The surface that the binder covered consisted of an exposed β-strand edge and an adjoining, largely hydrophobic stretch of helices, bordered by charged side chains. It belonged to an MBF1-like putative transcription factor from Pseudomonas. The 85-residue minibinder paired one strand with that edge and laid a long helix against the target's helices.

Target sequence: MVDKKAFSERLLWARSKAGMSQKELAEKSGISVPQINRYESGKASPRLRSAIRLGHVLGVDAYDLAPELKNKTKEISISFTEEQSERLQEIAESTGHSVEELILLSIDFAKKKLAEGDEKFKADFAARIAAAKQKDES

Starting binder: QSSFLFQLRRRRRSSSGGEDELIIPVPFEPPRDGDPDNPFALLFPPPDSDEFSDEQELMLKTFIHMAVDYLLRRYDDDDLRRLLR

This is the structural model for those sequences.
């Protein structure tokens, strides 16, 4: 387990190397100044999305900032059509997000739909699972 | 990007076309608040396991694929636009 102080030291170092104030980092990352101060004082640890935002702004890998997040992440290979991949890239460019961030945001949206008990969304999920199981039987 | 966990990997295109393959880091973390009513608990292994079962992996892949499909097809959804801001 990586110490919260270790993340605070890595963030402070990366921000200093980039020549940014806490305010400038907050503006560019979309994370509040108080939260950046909590990170740099060792009072908080980032979630994956926050580490990606900070790393993107600071020009460092999110897992170099917060290696403890590696232990919480597994690789899964997911196939998309060329059209889907092009659409993801287009949206990333138009919104200023990375494709990885878009996928994480999509997951957050879907989690909210399930938590709300949206019946149409739940039925769609169940149907997709059934279809995927049928493909494996072929 | 230098981390293999954030790299997008494309399959080499053939002249007949093909599918792109993405390697996506999956959050393996249970909800931090420990809410027993969290509907996403079924998508993660038990707290003391690092392994996804074949069924959990299928469900998670299906869930992620559906989530991205919703982004691609329903970009005008107010809730999703709000998240992207």
């Amino acid at each position: 387990m990586v110490d919260k102080k270790a993340f605070s030291e890595r963030l402070l170092w990366a921000r200093s190397k980039a020549g940014m104030s806490q305010k400038e980092l907050a503006e560019k990352s979309g994370i509040s100044v108080p939260q950046i101060n909590r990170y740099e004082s060792g009072k908080a640890s980032p979630r994956l999305r926050s580490a990606i935002r900070l790393g993107h702004v600071l020009g460092v890998d999110a897992y170099d900032l917060a290696p403890e997040l590696k232990n919480k992440t597994k690789e899964i290979s997911i196939s998309f059509t060329e059209e889907q991949s092009e659409r993801l890239q287009e949206i990333a460019e138009s919104t200023g997000h990375s494709v990885e961030e878009l996928i994480l945001l999509s997951i957050d949206f879907a989690k909210k739909k399930l938590a709300e008990g949206d019946e149409k969304f739940k039925a769609d999920f169940a149907a997709r699972i059934a279809a995927a199981k049928q493909k494996d039987e072929s | 990007q230098s981390s293999f966990l954030f790299q997008l990997r494309r399959r080499r295109r053939s002249s007949s076309g093909g599918e792109d393959e993405l390697i996506i880091p999956v959050p393996f973390e249970p909800p931090r608040d420990g809410d027993p009513d969290n509907p996403f608990a079924l998508l993660f292994p038990p707290p003391d396991s690092d392994e996804f079962s074949d069924e959990q992996e299928l469900m998670l892949k299906t869930f992620i694929h559906m989530a991205v499909d919703y982004l691609l097809r329903r970009y005008d959804d107010d809730d999703l636009r709000r998240l992207l801001r």

All structures and effects on binding described here came from computation, not from experiment. Each trial changed binder residues in the current lead, initially the starting design, and was compared with it.

## Trial 1: K61→R + L83→F

Binder K61, in the long helix, lay against target I76, and L83, in the last helix, touched target F109. The pair was predicted to strengthen binding and became the current lead. R61 added contact with target I78 and a hydrogen bond to the S77 backbone, while F83 spanned target L105, D108, F109 and K112. Binder D79 also gained a salt bridge to target K113. Either the broader ring or the longer basic side chain could explain the gain.

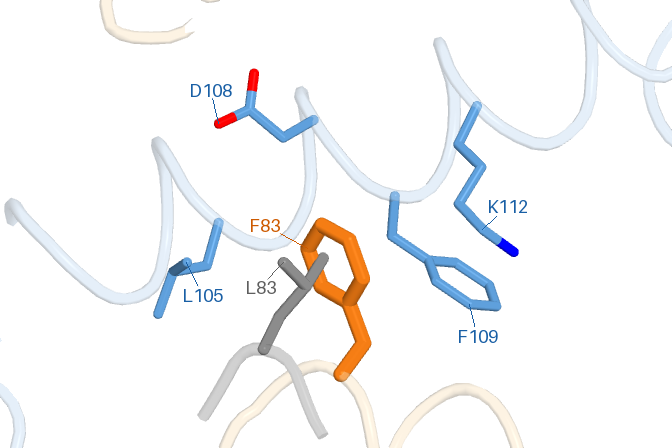
L83→F beside target L105, D108, F109 and K112, with the old side chain gray, the new one orange and target residues blue. Only one of the repeated predictions is pictured each time, with dashes for its possible hydrogen bonds; the text counts only contacts that most of the models share.

## Trial 2: S3→L + E19→G

Both positions were in loops: S3 had no stable contact, and E19 only grazed target S79, F80 and T81. The changes were predicted to be neutral and were not kept. Neither new residue engaged the target, so there was probably little to gain or lose.

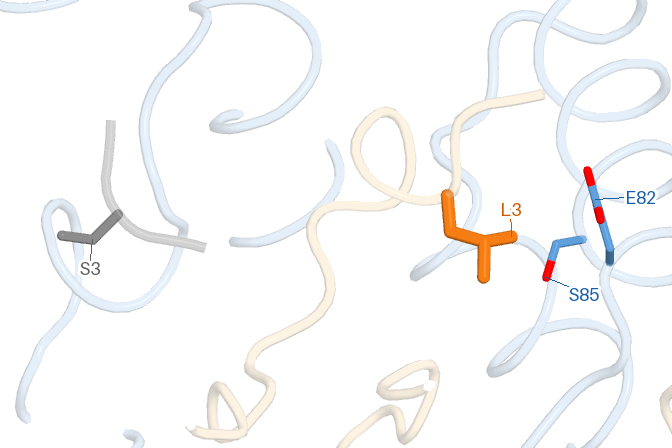
S3→L with target E82 and S85, the old binder superposed on the new pose.

## Trial 3: E21→F + I64→L + L84→V

Strand residue E21 hydrogen-bonded to target S77, and helical I64 contacted target I78 and I107. L84 rested against target L102 and L105, with a backbone hydrogen bond to H97. This combination was computed to be unfavorable and was discarded. F21 traded the S77 bond for contact with target S79, L64 kept the same partners, and V84 retained only its backbone bond. Both the lost polar contact and the shorter reach at 84 may have contributed.

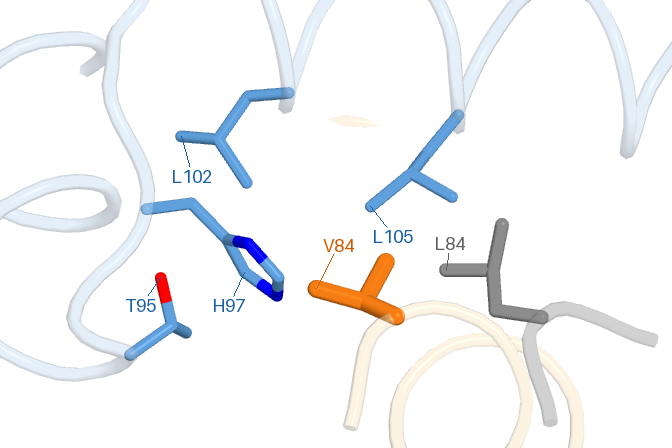
L84→V with target T95, H97, L102 and L105, the old binder superposed on the new pose.

## Trial 4: G17→L + I64→V

Loop residue G17 had no lasting partner, whereas I64 touched target I78 and I107. Predicted binding was essentially unchanged, and the current lead stood. L17 remained free and V64 reached both isoleucines, suggesting that a smaller aliphatic side chain fitted there.

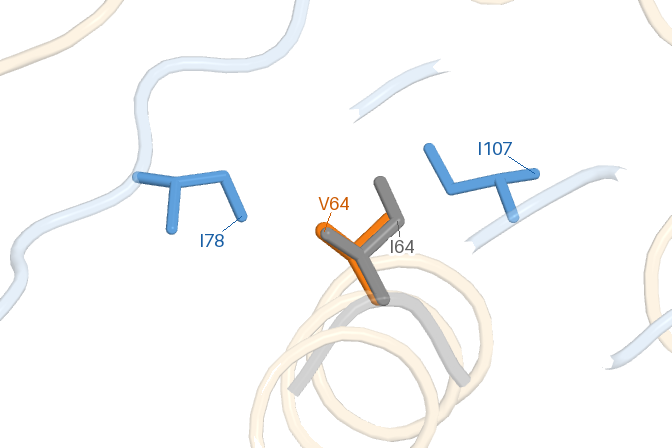
I64→V next to target I78 and I107.

## Trial 5: F4→S + D20→L

In the binder's loops, F4 brushed target E100, while D20 hydrogen-bonded to target S85 and paired backbones with F80. The predicted effect was neutral, and neither change was retained. S4 made no stable contact. L20 lay against S85 and preserved the backbone bond, which presumably needed no particular side chain.

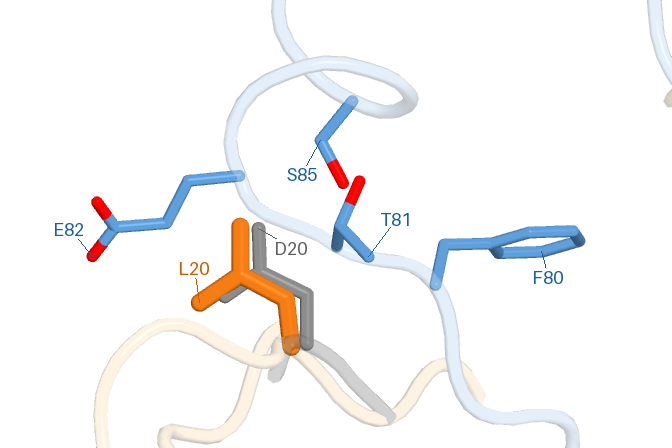
D20→L near target F80, T81, E82 and S85.

## Trial 6: Q7→R + F28→L + I64→V

Q7, in the first strand, had no regular partner. Loop residue F28 touched target T73 and K74 and paired backbones with K72; I64 contacted target I78 and I107. The set was predicted to be neutral and was left behind. R7 formed a salt bridge with target E75, and L28 and V64 preserved the old contacts, but binder V68 lost target I103. Small gains and losses may have cancelled.

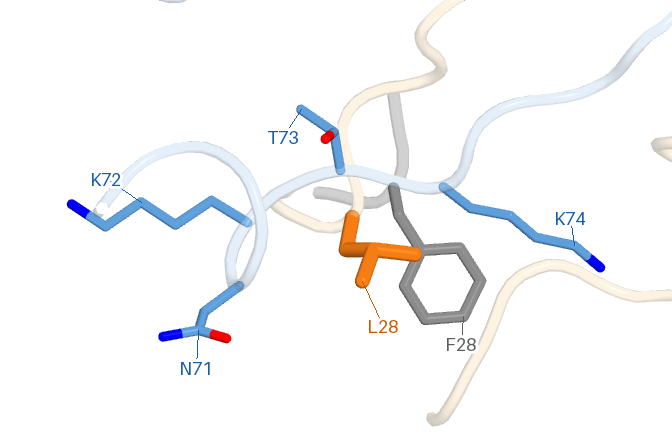
F28→L alongside target N71, K72, T73 and K74.

## Trial 7: D37→N + L84→Q

Loop residue D37 touched target R47, and L84 engaged target H97, L102 and L105. Binding was predicted to weaken, so the current lead remained. N37 disengaged, Q84 touched only target T95, and binder D79 lost its salt bridge. As in trial 3, replacing L84 removed contact with two target leucines, a patch probably ill suited to a polar amide, although D37→N could share responsibility.

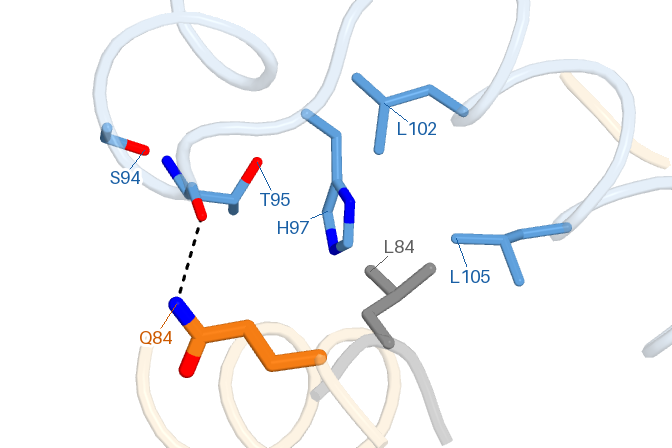
L84→Q among target S94, T95, H97, L102 and L105.

## Trial 8: E19→R + E29→T

E19 skimmed target S79 to T81, and E29, also in a loop, formed a salt bridge with target K72. The computed result was neutral, and the pair was not adopted. R19 settled against target F80 and T81, while T29 lost K72. The bridge may have been worth little, or the new packing offset its loss.

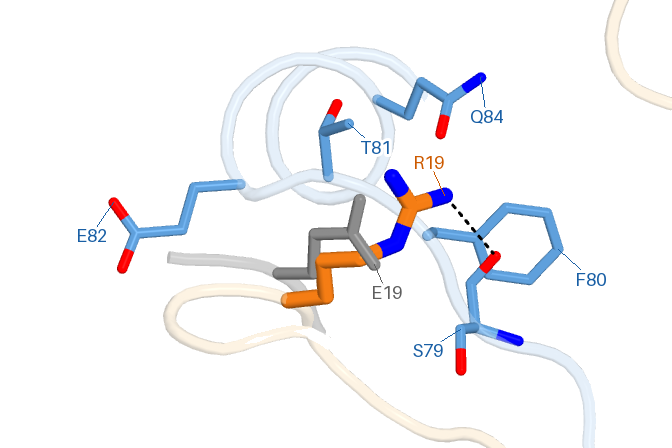
E19→R near target S79, F80, T81, E82 and Q84.

## Trial 9: L8→V + G17→L + P25→L

Neither L8, in the first strand, nor G17 consistently touched the target. P25, in the pairing strand, contacted target L48, Y63 and T73. Together the changes were predicted to be beneficial, and all were carried forward.

The pose shifted: V8 met target E100, I103 and L104, L25 lay against target E75, and L17 stayed free. Binder F6 also reached target I107, and binder R10 formed a salt bridge with E100. Replacing proline, which fits poorly in β-strands, may have helped the binder bring its N-terminal segment onto the target, but no change was tested alone.

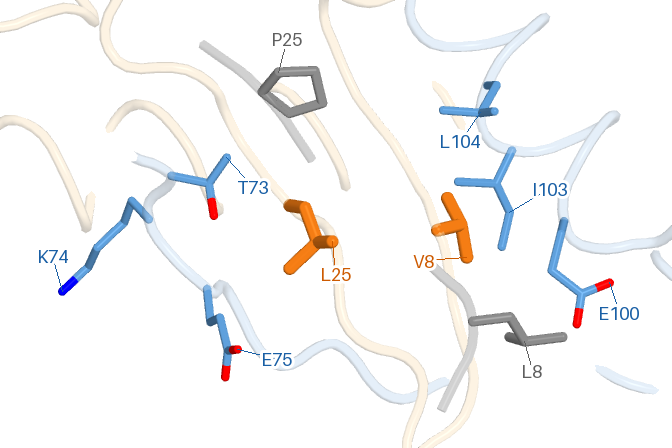
P25→L and L8→V with target T73, K74, E75, E100, I103 and L104, the old binder superposed on the new pose.

## Trial 10: N38→Y + F83→Y

Loop residue N38 touched target L114 and A115, and F83 covered target L105, D108, F109 and K112. The pair was predicted to be deleterious and was dropped. Y38 made no stable contact. Y83 kept the ring's partners and added a hydrogen bond to D108, but the bridge from binder D79 to target K113 disappeared. The new bond apparently did not repay these losses.

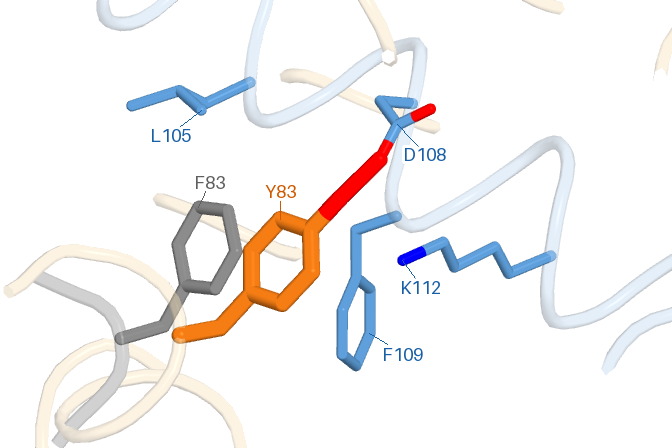
F83→Y against target L105, D108, F109 and K112.

## Trial 11: L25→T + F83→L

L25 contacted target E75, while F83 occupied the patch around target F109. The variant was computed to be unfavorable, leaving the current lead in place. T25 touched target T73 instead, L83 reached only F109, and binder D79 again lost its bridge. This mirrored trial 1 and supported a role for the phenyl ring, without excluding an effect at 25.

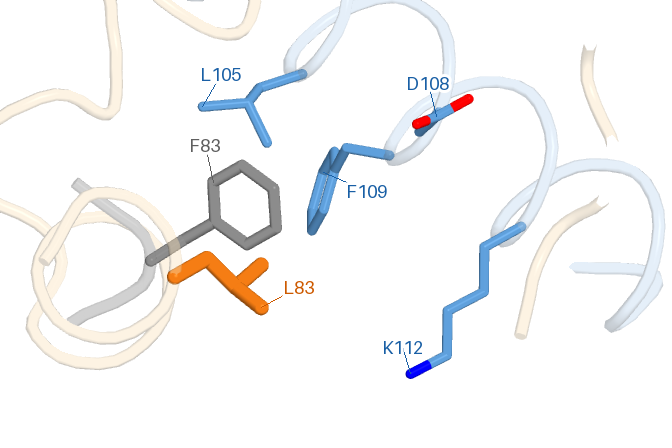
F83→L against target L105, D108, F109 and K112.

## Trial 12: E19→G + M66→F

E19 now had no stable contact, and M66, in the long helix, lay against target D124, F125 and R128. The result was computed to be favorable and became the current lead. G19 stayed free, while F66 kept methionine's partners and added target F121. Binder F4 also gained target L104 and L105. Since E19→G had been part of a neutral pair earlier, aromatic packing with F121 and F125 was the likelier cause.

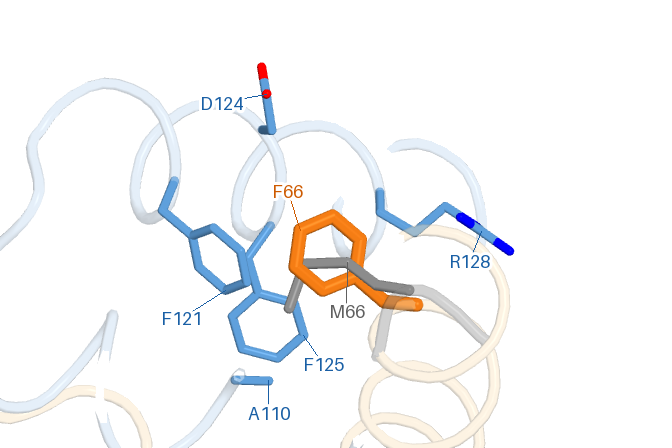
M66→F among target A110, F121, D124, F125 and R128.

## Trial 13: Q7→R + D20→E

Q7 made only glancing contact with target L104, as did D20 with target I78 and S79. The changes were predicted to weaken binding and were rejected. Both new residues remained at the margin of the interface, and the contacts did not explain the result.

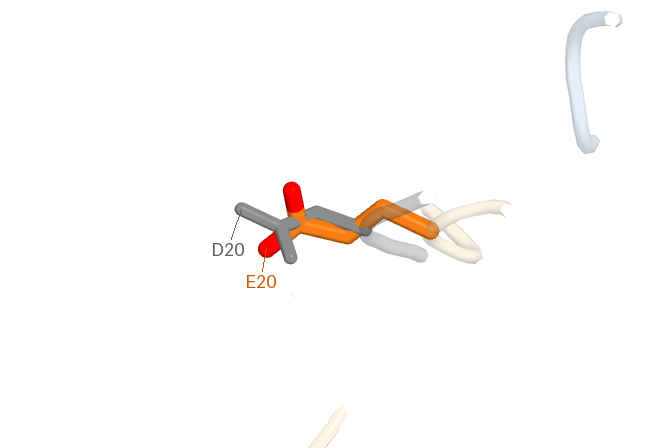
D20→E, with no target residue near enough to be drawn.

## Trial 14: F4→H + E29→S + R61→I

F4 rested on target L104 and L105, and E29 grazed target L48. R61 touched target I76 and hydrogen-bonded to the S77 backbone. The combination was predicted to be neutral, so the current lead was kept. H4 preserved the leucine contacts and hydrogen-bonded to target E101 and D108; S29 was free, and I61 retained only I76. Histidine's bonds may have compensated for the one lost at 61.

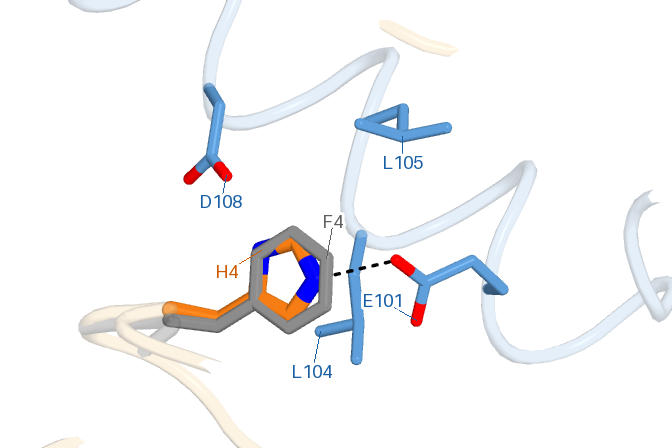
F4→H beside target E101, L104, L105 and D108.

## Trial 15: Q7→R + T62→I

Q7 lightly touched target L104, and T62, in the long helix, contacted target R128 and I129. A deleterious effect was predicted, and the pair was set aside. R7 found no partner. I62 added target A132, but nearby binder E55 and E57 lost packing with target K133 and I76, respectively. The larger side chain may have disturbed the helix's seating, although Q7→R was also present in unfavorable trial 13.

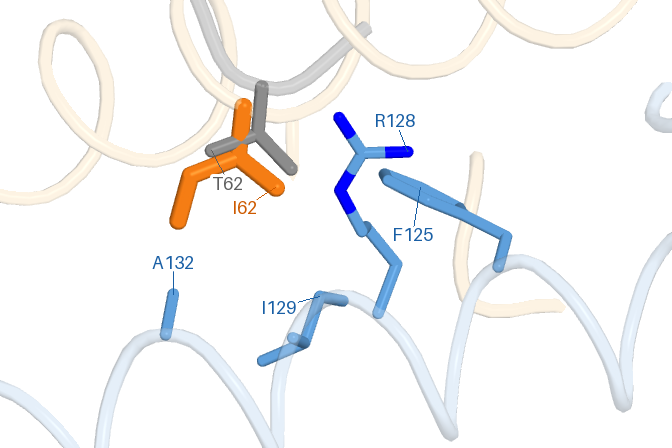
T62→I near target F125, R128, I129 and A132.

## Trial 16: F4→S + I24→V

F4 lay on target L104 and L105, while strand residue I24 touched target I78 and paired backbones with I76. The pair was computed to be unfavorable and was not kept. V24 preserved both interactions, but S4 merely brushed target D108. F4→S had been tolerated in trial 5, before F4 reached the leucines, so its cost may have depended on the pose. The smaller valine could also have contributed.

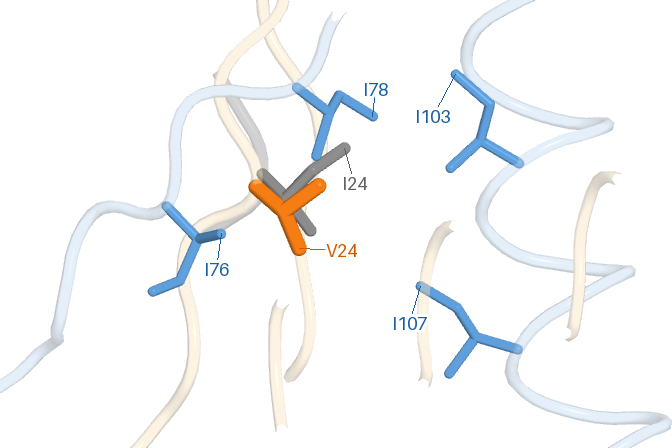
I24→V with target I76, I78, I103 and I107.

## Trial 17: I24→V + L58→R

I24 engaged target I76 and I78, and L58, in the long helix, lay along target A132, K133 and D136. Weaker binding was predicted, and the current lead stood. V24 again kept its contacts, whereas R58 had none that lasted, and binder F4 lost both target leucines. Arginine probably suited this site beside K133 poorly, though a cost of I24→V would also fit both this trial and the previous one.

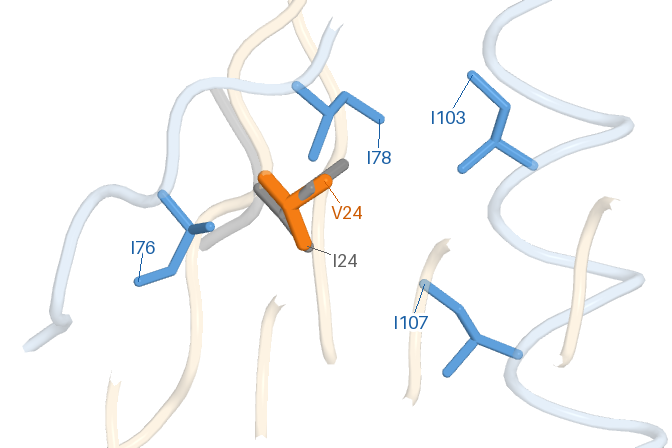
I24→V shown amid target I76, I78, I103 and I107.

## Trial 18: D20→S + R61→A + Y70→N

D20 skimmed target I78 and S79, R61 engaged target I76 and S77, and Y70, in the long helix, contacted target F109 and F121. The set was predicted to be deleterious and was discarded. S20 gained hydrogen bonds to target S85 and the F80 backbone, but A61 scarcely reached the target strand and N70 lost F109. Reduced packing along the helix plausibly outweighed the new loop bonds.

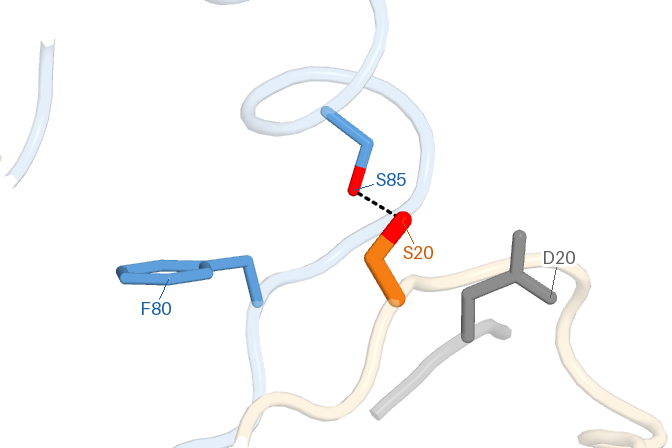
D20→S next to target F80 and S85.

## Trial 19: S2→P + L22→Y + P39→A

S2 was free near the N-terminus, strand residue L22 touched target F80 and paired backbones with I78, and P39, in the first helix, contacted target K122. These changes were predicted to weaken binding and were not adopted. P2 grazed target D108, A39 touched target A115, and Y22 added target V99, E100 and I103. Binder R10 lost its salt bridge to E100, perhaps displaced by the bulky tyrosine, although the individual effects were not separated.

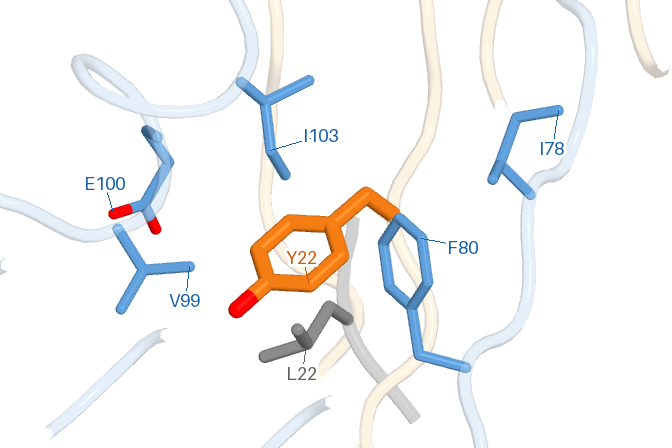
L22→Y with target I78, F80, V99, E100 and I103.

## The final design and what the target favored

The best design was that of trial 12, which carried L8→V + G17→L + E19→G + P25→L + K61→R + M66→F + L83→F. It was computed to be far more favorable than the start, with a confidently predicted interface.

Final binder: QSSFLFQVRRRRRSSSLGGDELIILVPFEPPRDGDPDNPFALLFPPPDSDEFSDEQELMLRTFIHFAVDYLLRRYDDDDLRRFLR

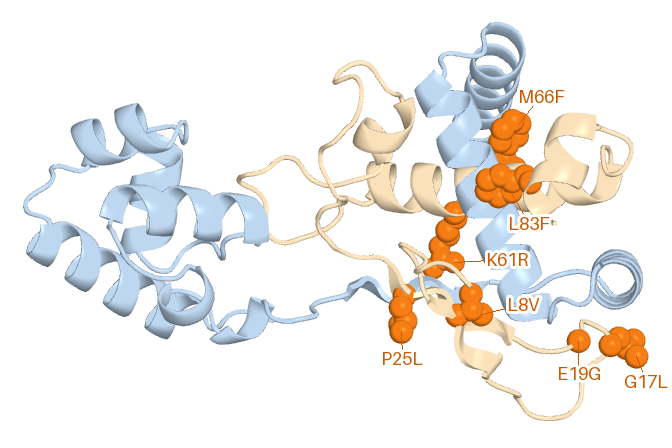
The final complex, with the target pale blue, the binder pale orange and side chains that differ from the start as orange spheres.

The predictions favored a binder that combined strand pairing with broad hydrophobic coverage. Binder L22, I24 and V26 formed backbone hydrogen bonds with target I78, I76 and K74, respectively, and the best design had leucine in place of proline at 25. In that pose, binder F4, F6 and V8 covered the target helix around L104, with a salt bridge from R10 to target E100.

Along the binder's long helix, L58, F63, I64, V68, L71 and L72 supplied nonpolar packing, and position 64 tolerated valine. Aromatic residues were favored at binder 66 and 70, facing target F109, F121 and F125. At the C-terminus, the preferred pair was F83 and L84, accompanied by the bridge from binder D79 to target K113.

Because changes came in groups, these preferences remained inferences. The predictions argued against shortening I24 or L84, placing small polar residues at 4 or 70, introducing arginine at 58 or glutamine at 84, and enlarging L22 or T62. Loop positions 3, 17 and 19 appeared permissive. Extra hydrogen bonds or salt bridges at the rim did not reliably improve predicted binding; the favored designs extended nonpolar packing while keeping the strand paired.